# Design review: a minibinder against Jag/EloR

The binder covered a largely helical surface of Jag/EloR, an RNA-binding cell elongation regulator from Heyndrickxia. Leucine, isoleucine and methionine side chains formed a hydrophobic patch there, bordered by polar residues and lysine-bearing loops.

Target sequence: MKEVTATGQSVEEAVEVALGKLNVTKERIEYQIIDEGKKGLFGIFGSRPAIVHVQLKPDPIEEAKIYLLEIVKQMGIDAKIEVKIEGNTAEFKLSGEKMALLIGKRGQTLNSLQLLTQLIANRVNFIIA

Starting binder sequence: SINLKDFFIAILNLWKKASPDQKKALRMFAKNFRDDIKDYYGDDDDDDEDDEMFEILFKKLKQ

Predicted structure:
């Protein structure tokens, strides 16, 4: 389940309902307000619920891995990337043939690739096996 | 050997989606990779076509 529409007495309540259905935290989602809802005046009927559409954010680590693999493939390098989460940092362990080309002179090519990948996913470090 | 046409297509597709910071990083990456290709595969007279293709790429990456 990657997305859900939920209702509640308020936008915040509707979002909480959606988080429960998706079984994720608020940081992992984006939402759009379909209807802010209406609270009845002095309990008068005519109230209507808030409605939100909630969807999961793309996983930035997986997106960064896909991005990097595509670039490296176009460099003519068949590389394997293993991802290990170390606290706040994702370690991308690269291995395969032609690692000297991937690294480049004084590591400049590898540094450029790491910078590109970090723009997609924060706190990514490369390790060469 | 490397298929530079496919490499250029991939870089240009990334460029279209890139933020200003990502565009700077892509340009730097492409320049570094151009230099590394010549060192890794050796440099000979037949590489003039590759140089011309890279010049076209860098002109596009300035836009």
């Amino acid at each position: 389940m990657k997305e859900v529409t939920a209702t509640g007495q308020s936008v915040e309540e509707a979002v909480e309902v959606a988080l429960g259905k998706l079984n994720v935290t608020k940081e992992r989602i984006e939402y759009q307000i379909i209807d802010e809802g209406k609270k009845g005046l002095f309990g008068i009927f005519g109230s209507r619920p808030a409605i939100v559409h909630v969807q999961l954010k793309p996983d930035p680590i997986e997106e960064a891995k896909i991005y990097l693999l595509e670039i490296v493939k176009q460099m003519g390098i068949d590389a394997k990337i293993e991802v290990k989460i170390e606290g706040n940092t994702a370690e991308f362990k690269l291995s395969g043939e032609k690692m000297a080309l991937l690294i480049g002179k004084r590591g400049q090519t590898l540094n450029s690739l790491q910078l590109l990948t970090q723009l997609i996913a924060n706190r990514v470090n490369f390790i060469i096996a | 050997s490397i298929n530079l046409k496919d490499f250029f297509i991939a870089i240009l597709n990334l460029w279209k989606k890139a933020s200003p910071d990502q565009k700077k990083a892509l340009r730097m990456f492409a320049k570094n990779f151009r230099d590394d290709i010549k060192d890794y595969y050796g440099d000979d007279d037949d590489d003039d076509e590759d140089d011309e293709m890279f010049e076209i790429l860098f002109k596009k990456l300035k836009q």

All structures here were computed rather than measured, and every ranking came from a prediction of the interface.

The 63-residue binder made most of its contacts through helix 2. There, Phe29 and Phe33 lay on the hydrophobic patch, while Asp36, Asp39, Tyr40 and Tyr41 reached the region around target Lys98 and Lys105. Helix 1 ran along target Tyr67, Ile71 and Gln74. Each variant was made from the best design so far and compared with it.

## 1. F7Y, F29I and Y40W

The variant combining F7Y, F29I and Y40W ranked far lower than the starting design and could not be placed reliably on the target. Binder Phe29 had contacted target Ile71, Met75, Thr109, Ser112, Leu113 and Leu116. A shorter, branched isoleucine probably could not span that site, although the other mutations may have contributed.

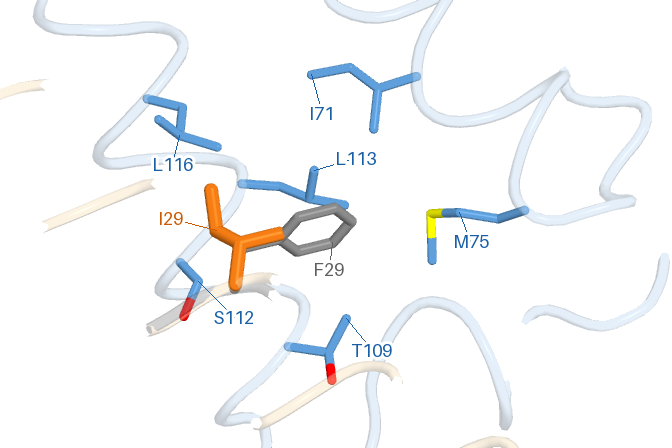
F29I is laid onto the earlier design's pose, with the old side chain gray, the new one orange, and target residues including Ile71, Met75 and Leu113 blue. The close-ups each come from a single predicted structure, whose polar contacts are dashed; only those that persist from model to model count as bonds in the text.

## 2. Q22W and Y40T

With Q22W and Y40T, the design ranked lower, and its placement was uncertain. Binder Gln22 had rested against target Leu119, and binder Tyr40 against target Lys98 and Leu101. Tryptophan may have been too bulky for the first site, or threonine too short for the second.

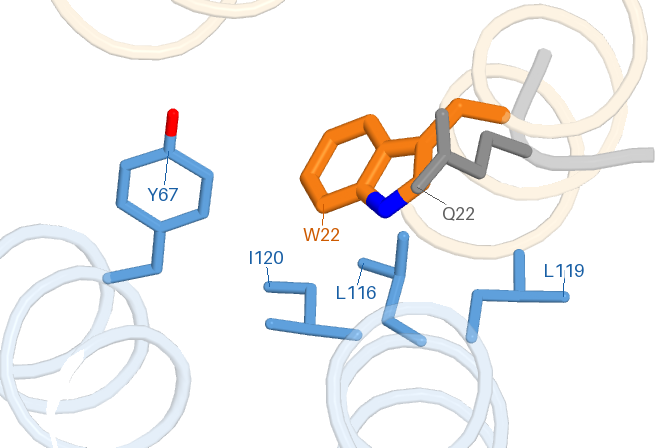
Q22W is shown with target Tyr67, Leu116, Leu119 and Ile120.

## 3. F7K, F29I and Y40A

Together, F7K, F29I and Y40A ranked far lower. No dependable model of the complex emerged. The binder had given up three aromatic rings that touched the target, so lost packing was a plausible cause, though no single ring could be blamed.

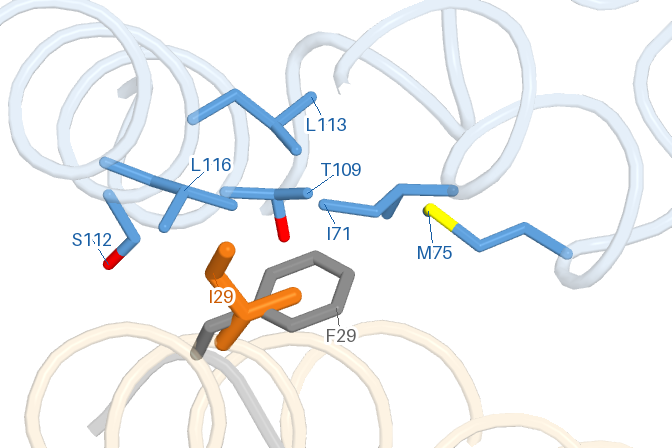
F29I appears among target Ile71, Met75, Leu113 and Leu116.

## 4. A10F, D21E and L26I

The variant carrying A10F, D21E and L26I ranked higher, and all three mutations were carried forward. Binder Ala10 had reached only target Gln74, whereas Phe10 also covered Glu70 and Ile71. The longer Glu21 settled against target Leu119, while Ile26 only grazed target Leu116.

The added packing apparently outweighed the losses, which included binder Leu14's contact with target Ile71 and binder Asn32's hydrogen bond to target Ser112. The new ring was a likely contributor, but it was not tested alone.

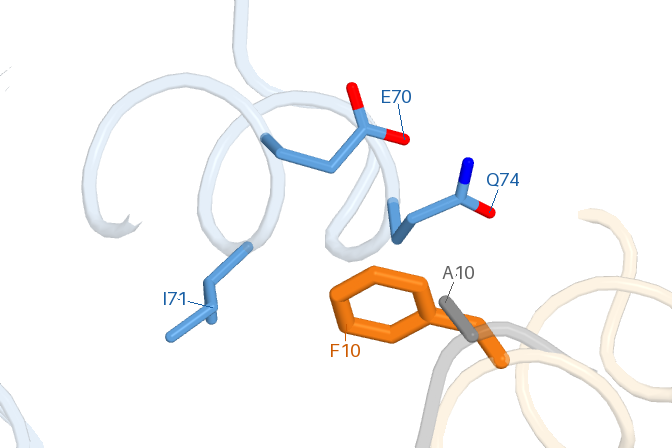
A10F is shown beside target Glu70, Ile71 and Gln74.

## 5. F7L and Y40H

Adding F7L and Y40H produced a far lower ranking than the new best design. Binder Leu7 still met target Gln74, while His40 kept target Leu101 but lost Lys98. Binder Ala25 also left target Leu115. The smaller, more polar histidine may have covered its site less well, although the contact changes were modest for such a drop.

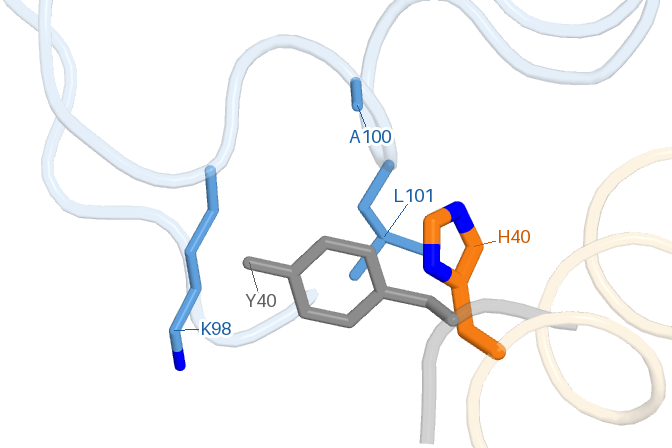
Y40H is drawn with target Lys98, Ala100 and Leu101.

## 6. F10Y and Y41R

F10Y with Y41R ranked about level with the best design so far and was not kept. Binder Tyr10 touched the same target residues as phenylalanine, suggesting that either ring fitted. Arg41 lost the hydrogen bond to target Lys98, a like-charged partner. Packing shifted elsewhere too, so gains and losses may have cancelled.

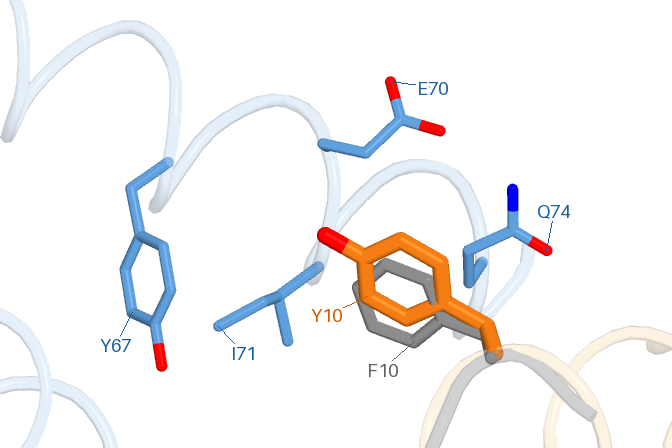
F10Y appears alongside target Tyr67, Glu70, Ile71 and Gln74.

## 7. E21I and F33N

The pair E21I and F33N ranked far lower, leaving no trustworthy binding position. Binder Phe33 had lain against target Met75 and Leu101, hydrophobic neighbours that would poorly suit a small polar amide. Replacing binder Glu21 beside target Leu119 may also have mattered.

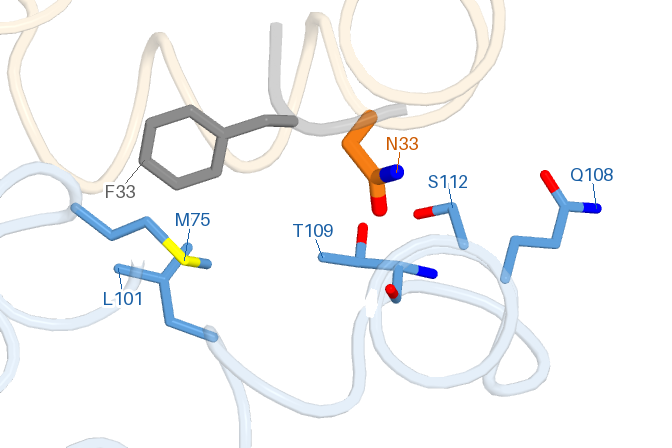
F33N is overlaid on the earlier design's pose near target Met75, Leu101 and Thr109.

## 8. F10H and N32T

A far lower ranking followed F10H and N32T. Binder His10 kept target Glu70 and Ile71 but lost Gln74. Binder Thr32 hydrogen-bonded to target Thr109, whereas asparagine had bonded to the backbone of Gln108. Poorer coverage by histidine or the rearranged hydrogen bonding could have been responsible.

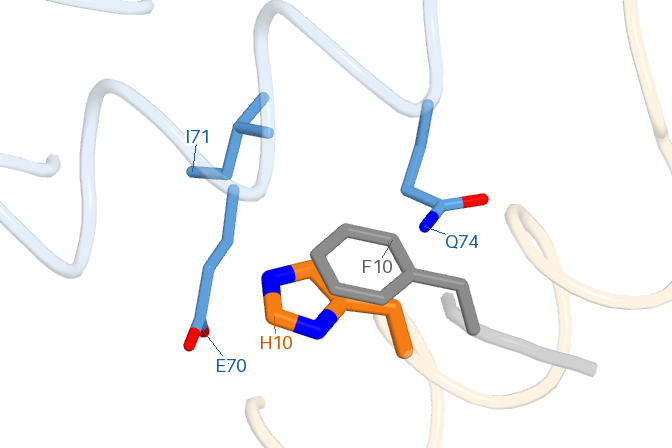
F10H is shown against target Glu70, Ile71 and Gln74.

## 9. F29L and Y40E

The variant with F29L and Y40E ranked lower. Binder Leu29 touched target Met75, Ser112 and Leu113 but no longer reached Ile71, Thr109 or Leu116, suggesting that this site needed size as well as hydrophobicity. Binder Glu40 found no lasting contact, despite the opposite charge of target Lys98.

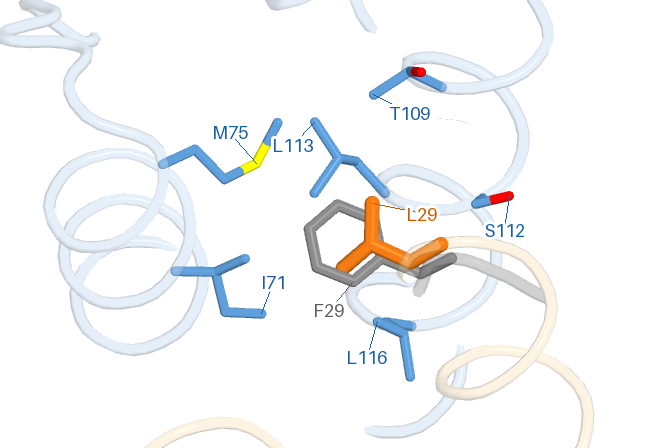
F29L is drawn among target Ile71, Met75, Thr109, Ser112, Leu113 and Leu116.

## 10. E21I, I37D and Y40F

Combining E21I, I37D and Y40F sent the ranking far lower, and the complex could not be modelled with confidence. Binder Ile37 had brushed target Leu101, so aspartate may have put a charge too near hydrophobic surface. That could not be separated from losing Tyr40's hydroxyl or replacing Glu21.

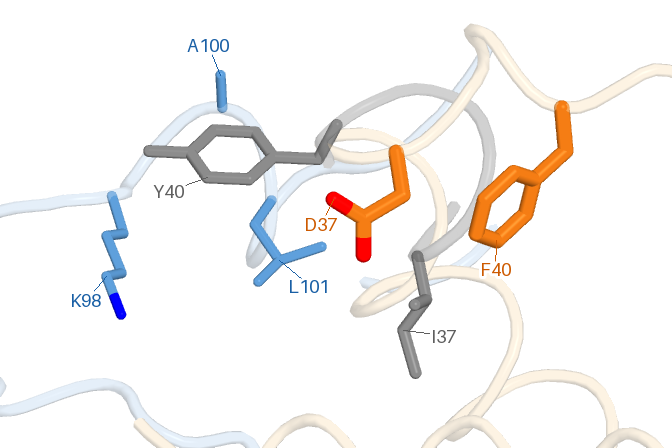
Y40F and I37D are laid onto the earlier design's pose beside target Lys98, Ala100 and Leu101.

## 11. L14F, D36I and Y40R

L14F, D36I and Y40R ranked far lower as a set, with no reliable placement. Binder Asp36 had hydrogen-bonded to target Thr109 and the backbone of Lys105, which an isoleucine side chain cannot do. Arg40 may also have been repelled by target Lys98. The effect of enlarging binder Leu14 beside target Tyr67 remained unclear.

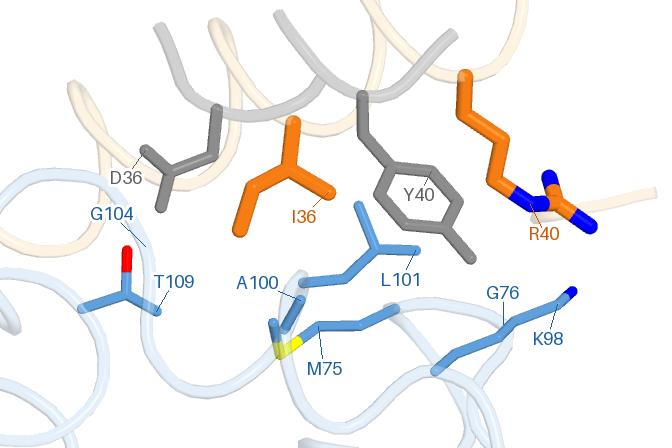
D36I and Y40R are shown with target residues including Lys98, Leu101, Gly104 and Thr109.

## 12. F10V and M28E

After F10V and M28E, the design ranked lower. Binder Val10 retained target Glu70 and Ile71 but fell short of Gln74, while position 28 only skimmed target Ser112 before and after. Losing the ring offered the more visible explanation, though the added charge could have contributed.

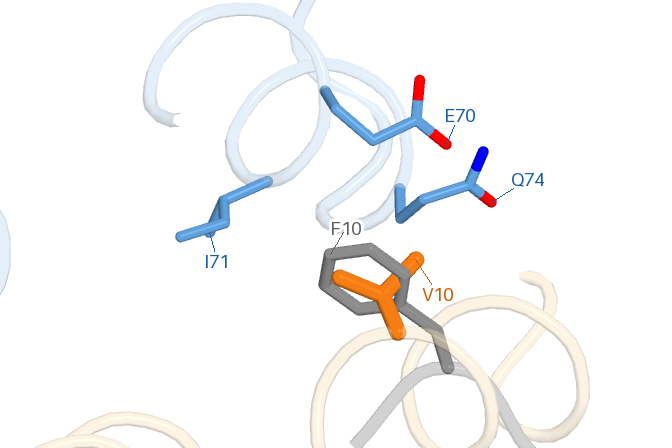
F10V appears next to target Glu70, Ile71 and Gln74.

## 13. A25E, N32D and Y40P

The combination of A25E, N32D and Y40P ranked lower. Binder Glu25 traded target Leu115 for Leu119, and Asp32 hydrogen-bonded to target Ser112 instead of the Gln108 backbone. Pro40 lost tyrosine's packing and may have distorted helix 2. Consistent with that, binder Asp39 lost its salt bridge to target Lys105, and Tyr41 its hydrogen bond to target Lys98.

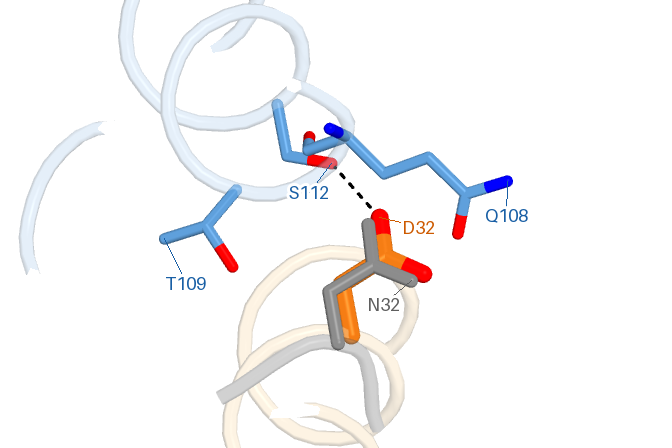
N32D is drawn with target Gln108, Thr109 and Ser112.

## 14. I37Y and I56E

With I37Y and I56E, the variant ranked higher and became the best design so far. Direct contacts did not explain this: binder Tyr37 only brushed target Leu101, as isoleucine had, and position 56 in helix 3 made no steady contact.

The benefit may have been indirect. Binder Met28 picked up target Leu115 as Ala25 released it, and binder Asp36 exchanged its hydrogen bond to target Thr109 for packing and a salt bridge with Lys105.

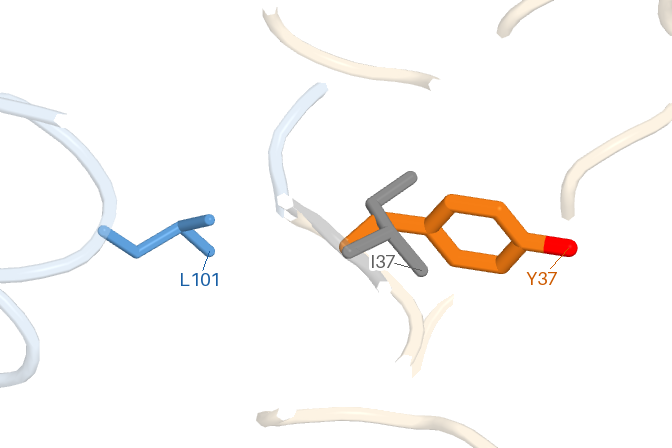
I37Y is shown near target Leu101.

## 15. F29I and Y41I

Pairing F29I with Y41I gave a far lower ranking and an unresolved binding position. Binder Tyr41 had touched target Leu101 and hydrogen-bonded to Lys98 and the backbones of Met75 and Gly76. Isoleucine's side chain could make none of those bonds. Every variant containing F29I had fallen sharply, which also implicated the missing ring at position 29.

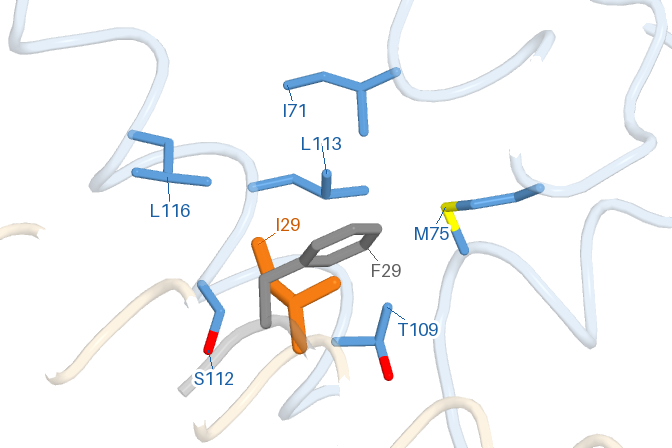
F29I is pictured with target Ile71, Met75, Leu113 and Leu116.

## 16. F10L and F29N

The F10L and F29N variant ranked far lower and yielded no credible arrangement of the complex. Both binder rings that had contacted target Ile71 were gone. Polar Asn29 seemed especially ill-suited to a site lined by target Met75, Leu113 and Leu116.

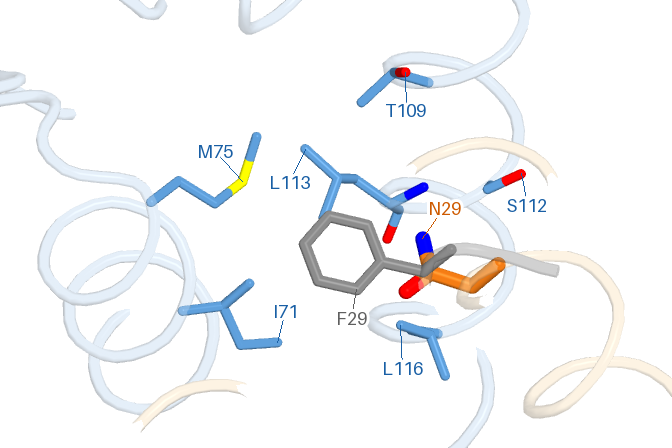
F29N is shown amid target Ile71, Met75, Leu113 and Leu116.

## 17. I2V and F10T

I2V together with F10T ranked far lower. Binder Val2 kept only a faint touch on target Met75 and its neighbours, and Thr10 scarcely reached target Gln74. Farther away, binder Tyr40 lost its contact with target Ala100 and a hydrogen bond to the Leu101 backbone. Shrinking both side chains may have loosened the overall fit.

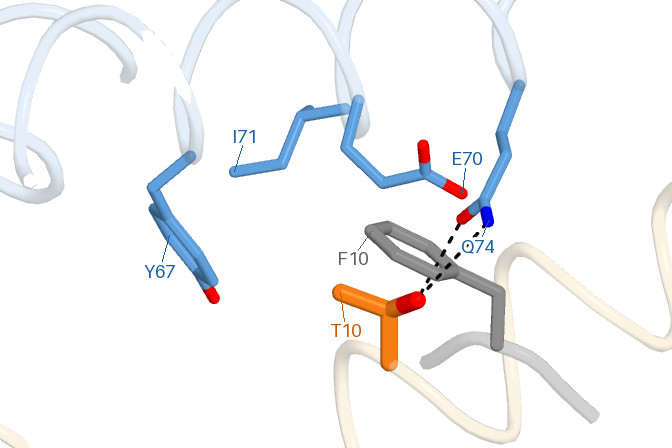
F10T is drawn beside target Tyr67, Glu70, Ile71 and Gln74.

## 18. I2M and F8L

A higher ranking followed I2M and F8L, and both mutations were kept. Binder Met2, in the opening loop, lay against target Met75 as isoleucine had, while position 8 stayed off the interface. Elsewhere, binder Phe7 gained target Met75, Leu14 regained target Ile71, and Asp36 met target Gly104 but lost its salt bridge to Lys105. Helix 1 may have settled more closely through either mutation.

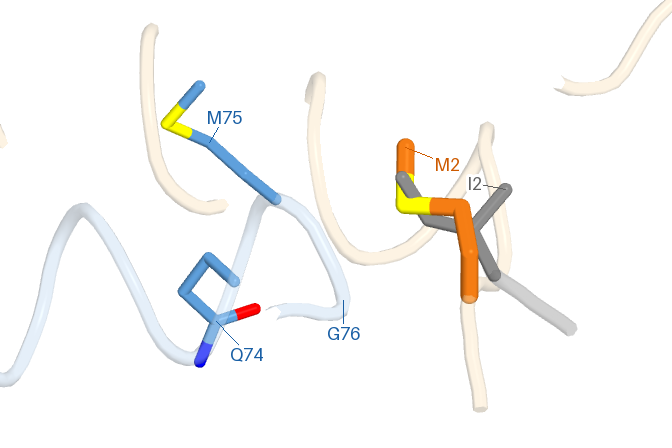
I2M appears with target Gln74, Met75 and Gly76.

## 19. K5R and L14K

K5R and L14K left the ranking essentially unchanged and were not adopted. Binder position 5 made no lasting contact in either form. Lys14 kept target Tyr67 and exchanged packing on Ile71 for a salt bridge with Glu70, apparently a roughly even trade.

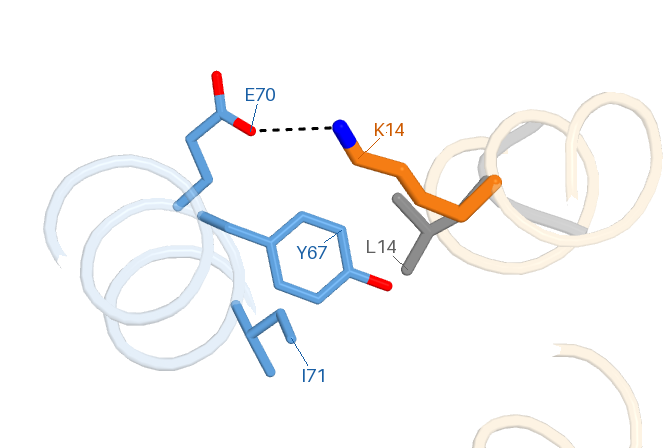
L14K is shown with target Tyr67, Glu70 and Ile71.

## The best design and what the predictions favored

Variant 18 was the best overall. It carried I2M, F8L, A10F, D21E, L26I, I37Y and I56E, ranked far higher than the start, and had a confidently predicted interface.

Final binder sequence: SMNLKDFLIFILNLWKKASPEQKKAIRMFAKNFRDDYKDYYGDDDDDDEDDEMFEELFKKLKQ

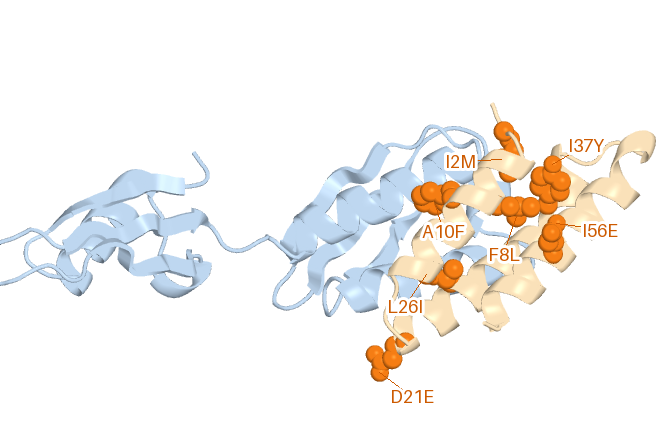
The whole final complex is shown with the target pale blue, the binder pale orange, and side chains that differ from the start as orange spheres.

The predictions favored large aromatic side chains over the target's hydrophobic patch, although mutations always came in groups and each positional preference remained an inference. Binder Phe29 bridged target Ile71, Met75, Leu113 and Leu116, while Phe33 covered target Met75 and Leu101. At binder position 10, phenylalanine or tyrosine spanned target Glu70, Ile71 and Gln74, with hydrophobic support from binder Met2, Phe7 and Leu14.

Toward the target's loops, the favored designs kept acidic Asp36 and Asp39 beside target Lys105, and Tyr40 and Tyr41 beside target Lys98 and Leu101. Binder Asn32 supplied a hydrogen bond to the target's Gln108 backbone. Every variant replacing Tyr40 ranked lower or far lower, whereas positions 14 and 41 each accepted a basic residue in a variant that held its rank.

The predictions argued against smaller or more polar replacements for the rings at binder positions 29 and 33, small residues or histidine at 10, and proline within helix 2. They favored keeping the aromatic core and its polar border intact while exploring the positions around them.